The target was enoyl-[acyl-carrier-protein] reductase [NADPH] from Bacillales.

Target sequence: MNKSGGGHIVALSSLGAVRALPNYVVVGVSKAAVESLTRYLAVALAPMNITVNTVSGGAVDTDALKHFPNREELLEQAAKHNPAGRIVKPEDLAEAVYFLCTPAAFMIRGQTITVDGGLSLLAD

Starting minibinder: MKRERFIIIGFDDADDDAEEARDSDLAIFDAVLELVRRADPDPSRIRPRYERVDGVSILTIERDSD

Structure prediction before any mutation:
């Protein structure tokens, strides 16, 4: 990575890194450490033309939800509470990851970008 | 010719409770790779590599450019 052309590192995190979610402490603590490490690595690797950022999302609509008997109702409730009107999809997070790997994001370093439709901003 | 590396890192736990987080990370990896391939006029210049080590899933994409 540091020999030519440079590079981009993007870590994936979750809301559990900054909010206490039920039954999520081990994963949440690990994700918080990743977000902190992102800041240190961004500074350390900048001289090598390497950017380091983190993308964080909430609950994602994946095939893992399909085995719940009330999947459509669960998605409707998630959409009702999400300011953007729907649950986040893997493609939403991937677009942010991709953007962070382009020259347009050169000055974005050490940041955690939340892609959740605004859900984490709600007091409830 | 320039060679760039995109490294996307998913951290998950290997236990059963972490399966949903791992599945989400893998779906994001697939979507990122699709975006990179669609953006390049010669997709043969895109070389993905997937690794998993001790609860860390890593997608490395090497891209050659003019």
């Amino acid at each position: 990575m540091n020999k030519s052309g440079g590079g981009h590192i993007v870590a994936l995190s979750s809301l559990g890194a900054v909010r206490a979610l039920p039954n999520y402490v081990v994963v949440g603590v690990s994700k918080a450490a990743v977000e902190s490490l992102t800041r240190y690595l961004a500074v350390a690797l900048a001289p090598m033309n390497i950017t380091v950022n983190t993308v964080s999302g909430g609950a994602v609509d994946t095939d893992a939800l399909k085995h719940f008997p009330n999947r459509e109702e669960l998605l409707e409730q998630a959409a009702k509470h999400n300011p953007a009107g729907r649950i986040v999809k893997p493609e939403d997070l991937a677009e942010a990851v991709y953007f962070l790997c382009t020259p347009a994001a050169f000055m974005i370093r050490g940041q955690t970008i939340t892609v959740d439709g605004g859900l984490s901003l709600l007091a409830d | 010719m320039k060679r760039e590396r995109f490294i996307i890192i998913g951290f998950d736990d290997a236990d059963d409770d972490a399966e949903e987080a791992r599945d989400s990370d893998l779906a994001i990896f697939d979507a990122v790779l699709e975006l990179v391939r669609r953006a390049d006029p010669d997709p043969s210049r895109i070389r993905p590599r997937y690794e998993r080590v001790d609860g860390v899933s890593i997608l490395t994409i090497e891209r050659d450019s003019d």

All structures and outcomes here were computed, so each verdict reflects a predicted interface rather than a measurement.

## Mutant 1: positions 7, 8 and 13

The binder's first strand received I to L at position 7 and I to R at position 8, and the following loop D to E at position 13. The modelled interface deteriorated sharply. Binder I7 and I9 had formed backbone hydrogen bonds with target H8, V10 and L12. These gave way to bonds from L7 to target A11 and from R8 to target V10. The rearranged strand pairing probably outweighed E13's contact with target V26. The starting design remained the current lead.

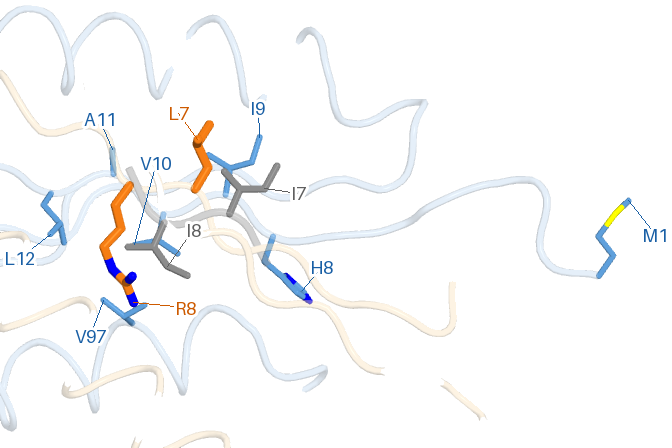
I to L at position 7 and I to R at position 8 beside target H8 to L12, with old side chains gray, new ones orange and target residues blue. Throughout, dashed lines are the polar contacts of just the one model drawn; only those that persist from model to model count as bonds in the text.

## Mutant 2: position 25

Substituting D to L at position 25, in the first helix, left the modelled interface about the same. Leucine kept the contact with target L12, and both it and binder I28 reached target L15. A nonpolar side chain seemed suited to these neighbours, but the added packing brought no evident benefit, and the substitution was dropped.

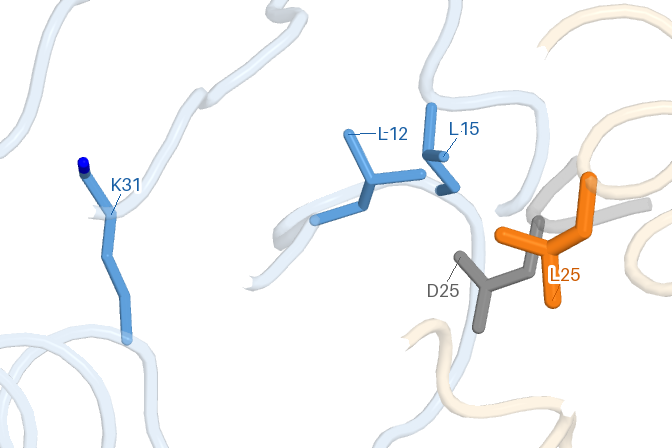
D to L at position 25, with target L12, L15 and K31.

## Mutant 3: positions 4, 10 and 11

With E to F at loop position 4, G to D at strand position 10 and F to Y at position 11, this mutant was expected to be a weaker binder. Binder F11 had rested against target V34 and formed a backbone hydrogen bond to target K31; Y11 met target V27 instead. Although F4 reached target C101, the binder shifted and lost strand hydrogen bonds to target H8 and V10, a plausible cause of the decline.

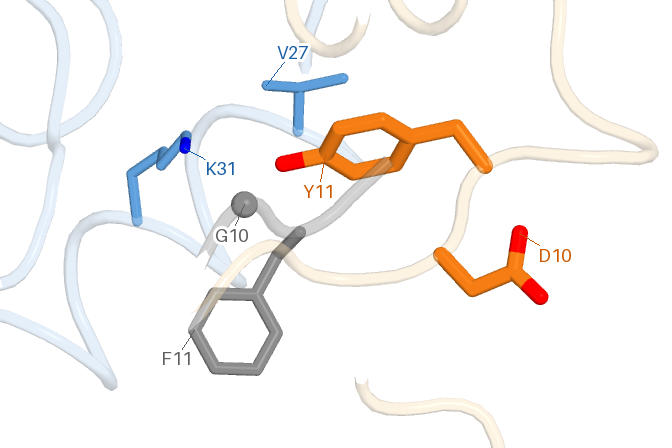
F to Y at position 11 and G to D at position 10 near target V27 and K31, with the old binder superimposed on the new pose.

## Mutant 4: positions 29, 32 and 35

The helix took F to R at position 29, V to I at position 32 and L to I at position 35, and the modelled interface deteriorated. Both isoleucines kept their predecessors' partners on the target helix, whereas R29 abandoned F29's contact with target L12. Losing that nonpolar cover may have mattered, though a poorer fit of either isoleucine could not be excluded.

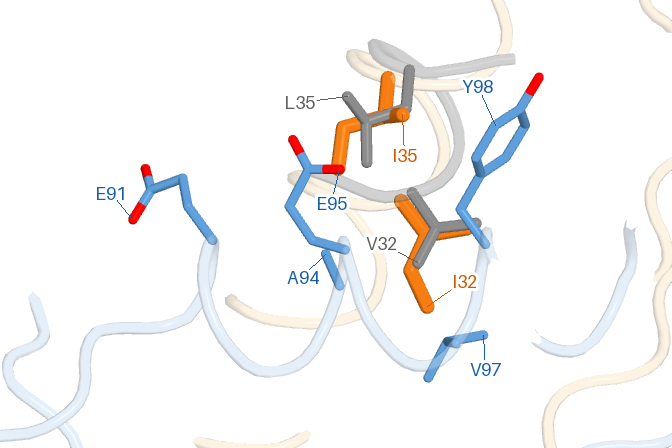
L to I at position 35 and V to I at position 32, facing target A94, E95, V97 and Y98.

## Mutant 5: position 6

A single strand substitution, F to I at position 6, improved the modelled interface. Phenylalanine had lain against target H8 and C101, while isoleucine retained only C101. Elsewhere, binder E4 gained a hydrogen bond to target H8, I8 reached target V97, and R63 bonded to the backbone of target C101. The smaller, β-branched side chain, well suited to a strand, perhaps let its neighbours settle closer. This mutant became the current lead.

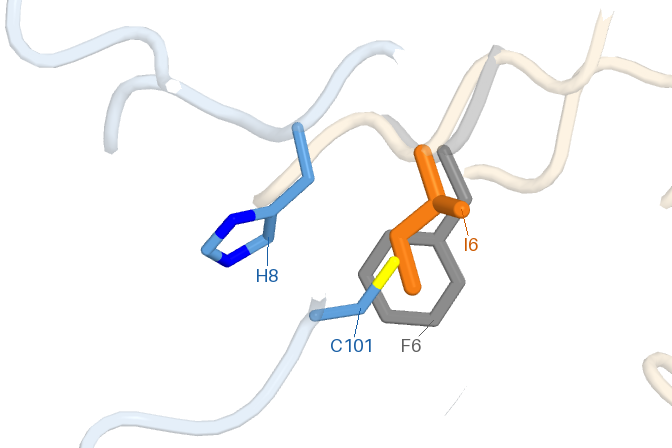
F to I at position 6, beside target H8 and C101.

## Mutant 6: position 20

After E to A at helix position 20, predicted binding was essentially unchanged. Glutamate had leaned on target A64, which the shorter alanine only grazed, so that contact apparently contributed little. The current lead kept E20.

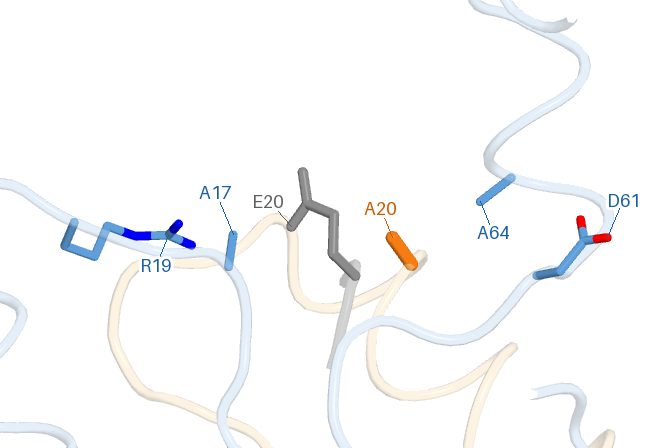
E to A at position 20, with target A17, R19, D61 and A64.

## Mutant 7: position 14

The loop substitution A to W at position 14 made no appreciable difference to the modelled interface. Alanine had lacked a consistent partner, and tryptophan reached target S30. A large ring probably had little to gain against a small polar residue, and it was not retained.

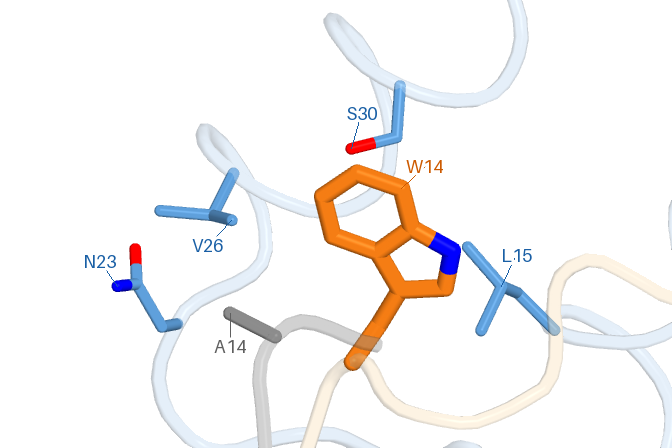
A to W at position 14, near target L15, N23, V26 and S30.

## Mutant 8: position 8

Changing I to F at strand position 8 gave what was expected to be a much weaker binder. Isoleucine had fitted against target L12 and V97; phenylalanine left both and merely brushed target V10. The binder moved, losing hydrogen bonds to target G6 and C101, and new contacts, including a salt bridge from D25 to target K31, did not compensate. Since both side chains are hydrophobic, size and shape were the likely difficulty.

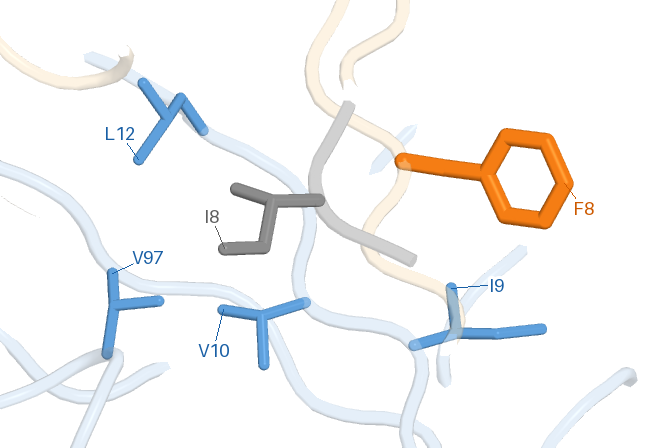
I to F at position 8, among target I9, V10, L12 and V97.

## Mutant 9: position 1

With M to G at position 1, the modelled interface held level. Neither residue engaged the target consistently from the binder's N terminus, so there was little to lose. Methionine stayed in the current lead.

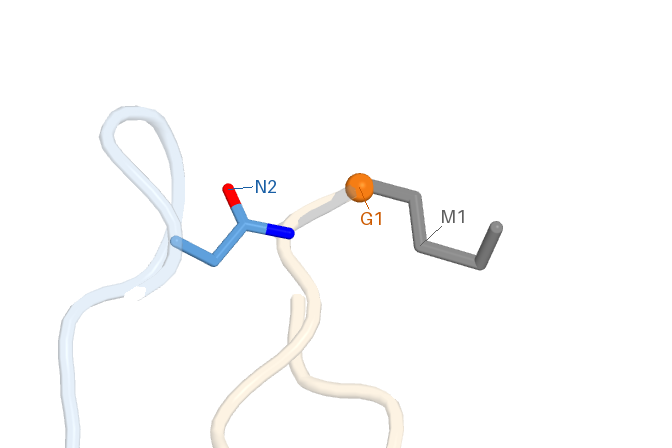
M to G at position 1, near target N2.

## Mutant 10: position 3

R to P at loop position 3 had little effect on predicted binding and was not kept. Arginine's glancing contacts with the target's N-terminal loop disappeared, the binder shifted, and its R63 lost the hydrogen bond to target C101. These interactions therefore appeared dispensable.

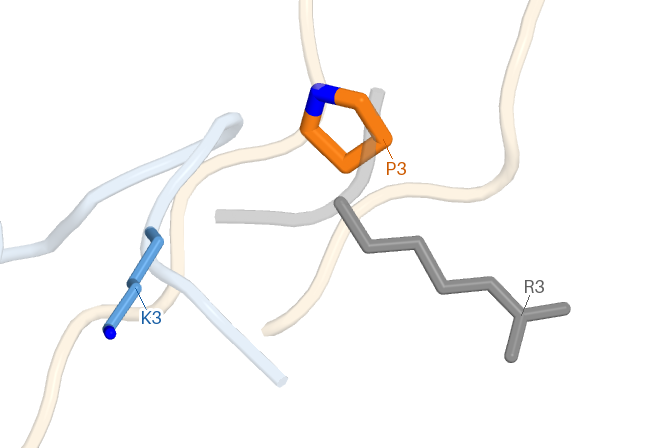
R to P at position 3, near target K3.

## Mutant 11: positions 11, 13 and 63

This mutant combined F to T at position 11, D to V at position 13 and, in the third strand, R to I at position 63. The modelled interface deteriorated. T11 hydrogen-bonded to target K31 but gave up the ring's packing against target V34. V13 met target V27, while I63 could not reproduce arginine's bond to target C101. Removal of F11, shared with mutant 3, was a reasonable suspect, but it was never tested alone.

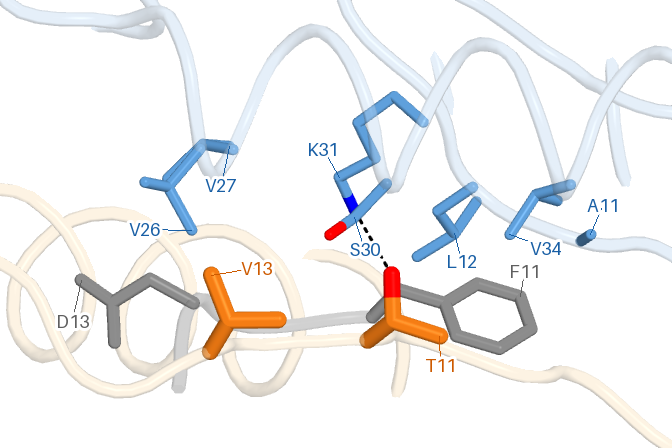
F to T at position 11 and D to V at position 13, with target V27, K31 and V34.

## Mutant 12: positions 3, 6 and 25

Together, R to V at position 3, I to Q at position 6 and D to Y at position 25 weakened predicted binding. V3 remained peripheral, Q6 still met target C101, and Y25 covered target L12 and L15. However, the binder moved, separating its F29 from target L12 and breaking hydrogen bonds to target G6 and C101. Polar glutamine may have replaced isoleucine poorly, although its share was unresolved.

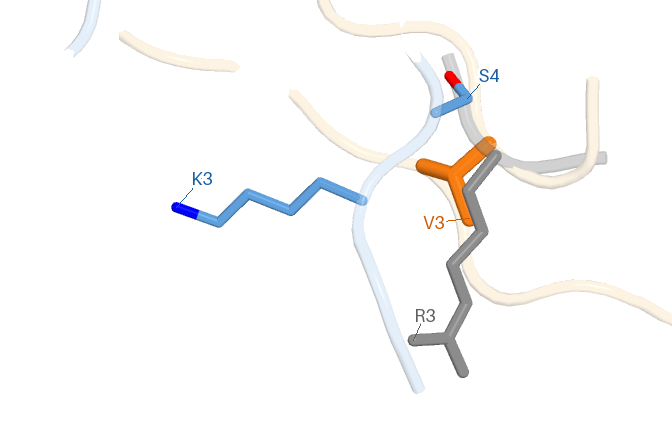
R to V at position 3, beside target K3 and S4.

## Mutant 13: position 10

On substitution of G to Q at strand position 10, the modelled interface deteriorated. Glutamine packed against target L12, which glycine had only skimmed, so the contacts did not explain the result. Aspartate here had also accompanied a decline, suggesting that a polar side chain, or perhaps any side chain, was awkward at this point in the strand.

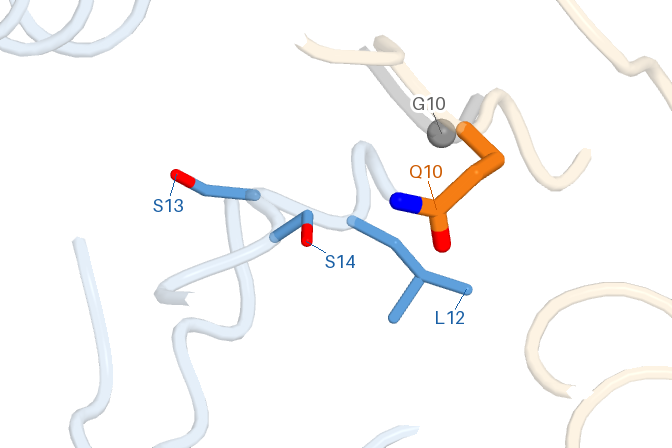
G to Q at position 10, alongside target L12, S13 and S14.

## Mutant 14: positions 2, 28 and 29

A mutant carrying K to L at loop position 2, I to V at helix position 28 and F to W at position 29 was expected to bind more weakly. L2 found no lasting partner, V28 retained target L12, P90, L93 and A94, and W29 stayed on target L12. Hydrogen bonds to target G6 and C101 were lost. Altered side-chain volumes may have seated the helix less well despite its unchanged partners.

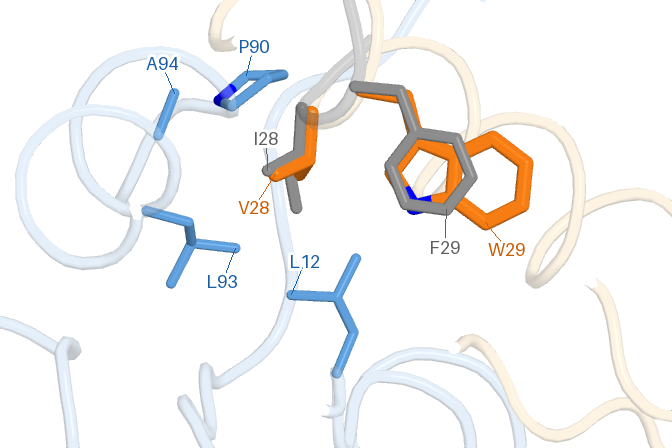
I to V at position 28 and F to W at position 29, against target L12, P90, L93 and A94.

## Mutant 15: positions 23, 24 and 25

The helix received D to R at position 23, S to I at position 24 and D to H at position 25. The modelled interface improved. In a shifted pose, I24 packed against target A59 and H25 against target L12, where serine and aspartate had made only marginal contact with the target. R23 lightly touched target D61 and A64, and R63 released target C101. Added packing and less negative charge near target D61 could both have helped, but no substitution was isolated. All three joined I6 in the current lead.

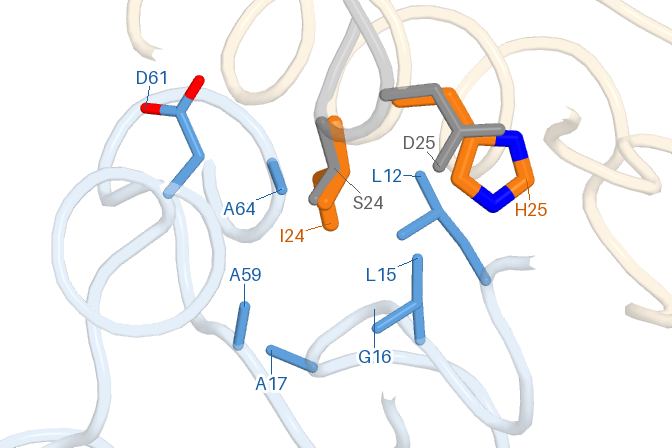
S to I at position 24 and D to H at position 25, with target L12, A59, D61 and A64.

## Mutant 16: positions 30, 31 and 35

Further along the helix, D to R at position 30, A to R at position 31 and L to H at position 35 left predicted binding much as before. R30 stayed clear of the target. R31 exchanged alanine's contact with target E91 for A94 and a salt bridge to E95, while H35 hydrogen-bonded to target E95 and kept Y98. Binder H25 and F29 both left target L12, perhaps cancelling the polar gains. None of the substitutions was adopted.

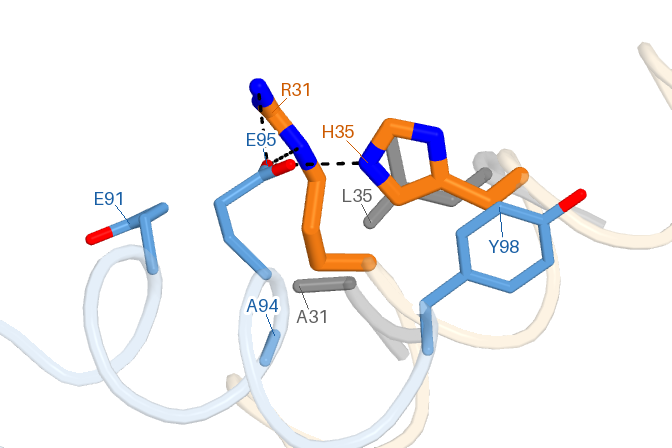
L to H at position 35 and A to R at position 31, facing target E91, A94, E95 and Y98.

## Mutant 17: positions 14, 20 and 35

When A to K at position 14, E to K at position 20 and L to A at position 35 were combined, the modelled interface deteriorated. Neither lysine held a target contact. L35 had spanned target A94, E95 and Y98, but alanine reached only Y98. Because positions 14 and 20 had tolerated other substitutions, this lost packing was the likelier cause, though the added charge might have contributed.

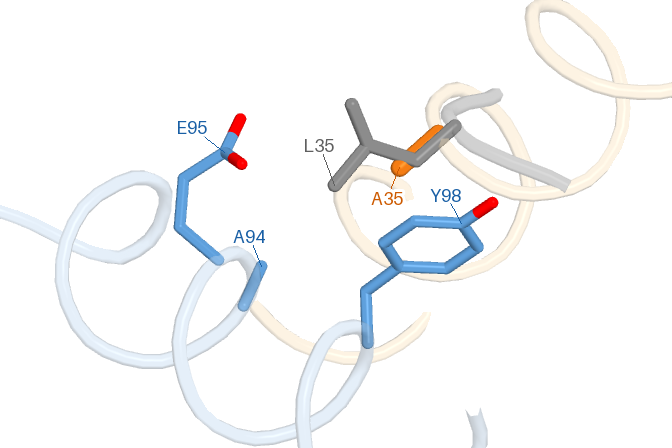
L to A at position 35, opposite target A94, E95 and Y98.

## Mutant 18: positions 2, 28 and 29

K to Y at position 2, I to F at position 28 and F to Y at position 29 produced a large fall in predicted binding. Y2 stayed at the margin and Y29 remained on target L12. F28 gained target V60 but lost A94, and binder H25 came away from target L12. The ring at position 28 may have been too bulky for isoleucine's site, although the new hydroxyl at position 29 offered another explanation.

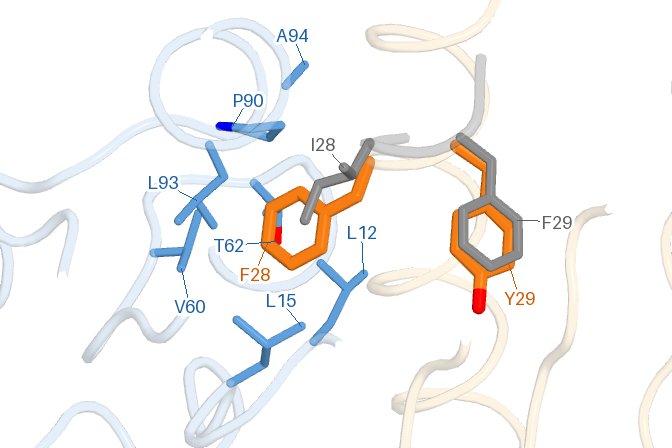
I to F at position 28 and F to Y at position 29, among target L12, V60, P90, L93 and A94.

## Mutant 19: positions 8, 15 and 36

With I to W at strand position 8, D to I at loop position 15 and V to W at helix position 36, the modelled interface deteriorated severely. W8 traded target L12 and V97 for V10, and the displaced binder lost its packing against target M1 and the bond from E4 to target H8. New contacts from I15 to target L15 and G16, and from W36 to target C101, did not offset this. The resemblance to mutant 8 implicated excess bulk at position 8.

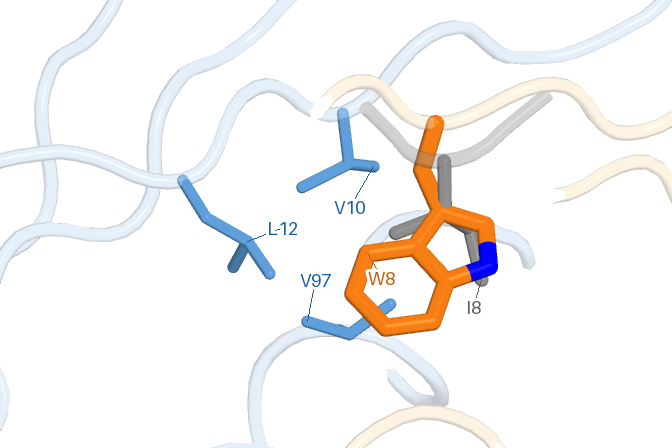
I to W at position 8, with target V10, L12 and V97.

## What the predictions favored

The best design was mutant 15, carrying F to I at position 6, D to R at position 23, S to I at position 24 and D to H at position 25. Its interface was predicted with confidence, and it was expected to be a much stronger binder than the starting design.

Final sequence: MKRERIIIIGFDDADDDAEEARRIHLAIFDAVLELVRRADPDPSRIRPRYERVDGVSILTIERDSD

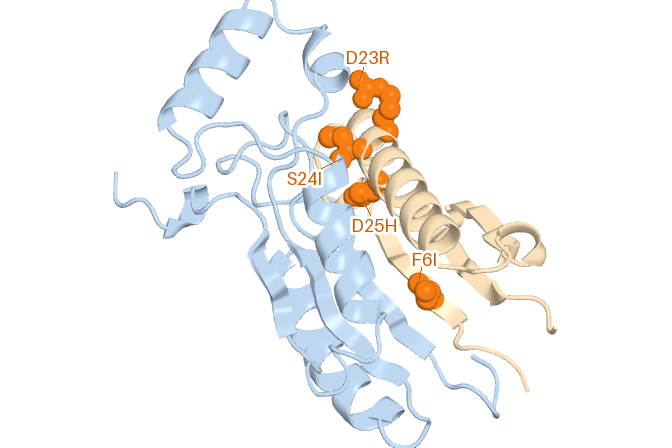
The final complex, with the target pale blue, the binder pale orange and side chains differing from the start as orange spheres.

The predictions favored a paired strand beside a largely hydrophobic helix face. Binder R5, I7 and I9 bonded through their backbones to target G6, H8, V10 and L12. Single substitutions supported isoleucine over phenylalanine at position 6, against target C101, and especially at position 8, against target L12 and V97. They also supported glycine over glutamine at position 10.

Combined substitutions gave more tentative support to F11 against target V34, the medium-sized I28 among target L12, P90, L93 and A94, F29 on target L12, and V32, L35 and V36 along the target helix from A94 to Y98. Binder R23, I24 and H25 were favored as a group.

The main things to avoid were aromatic bulk at position 8, and probably at 28, and substitutions that disturbed the strand pairing. Extra loop contacts and salt bridges brought no predicted gain when the central packing was given up.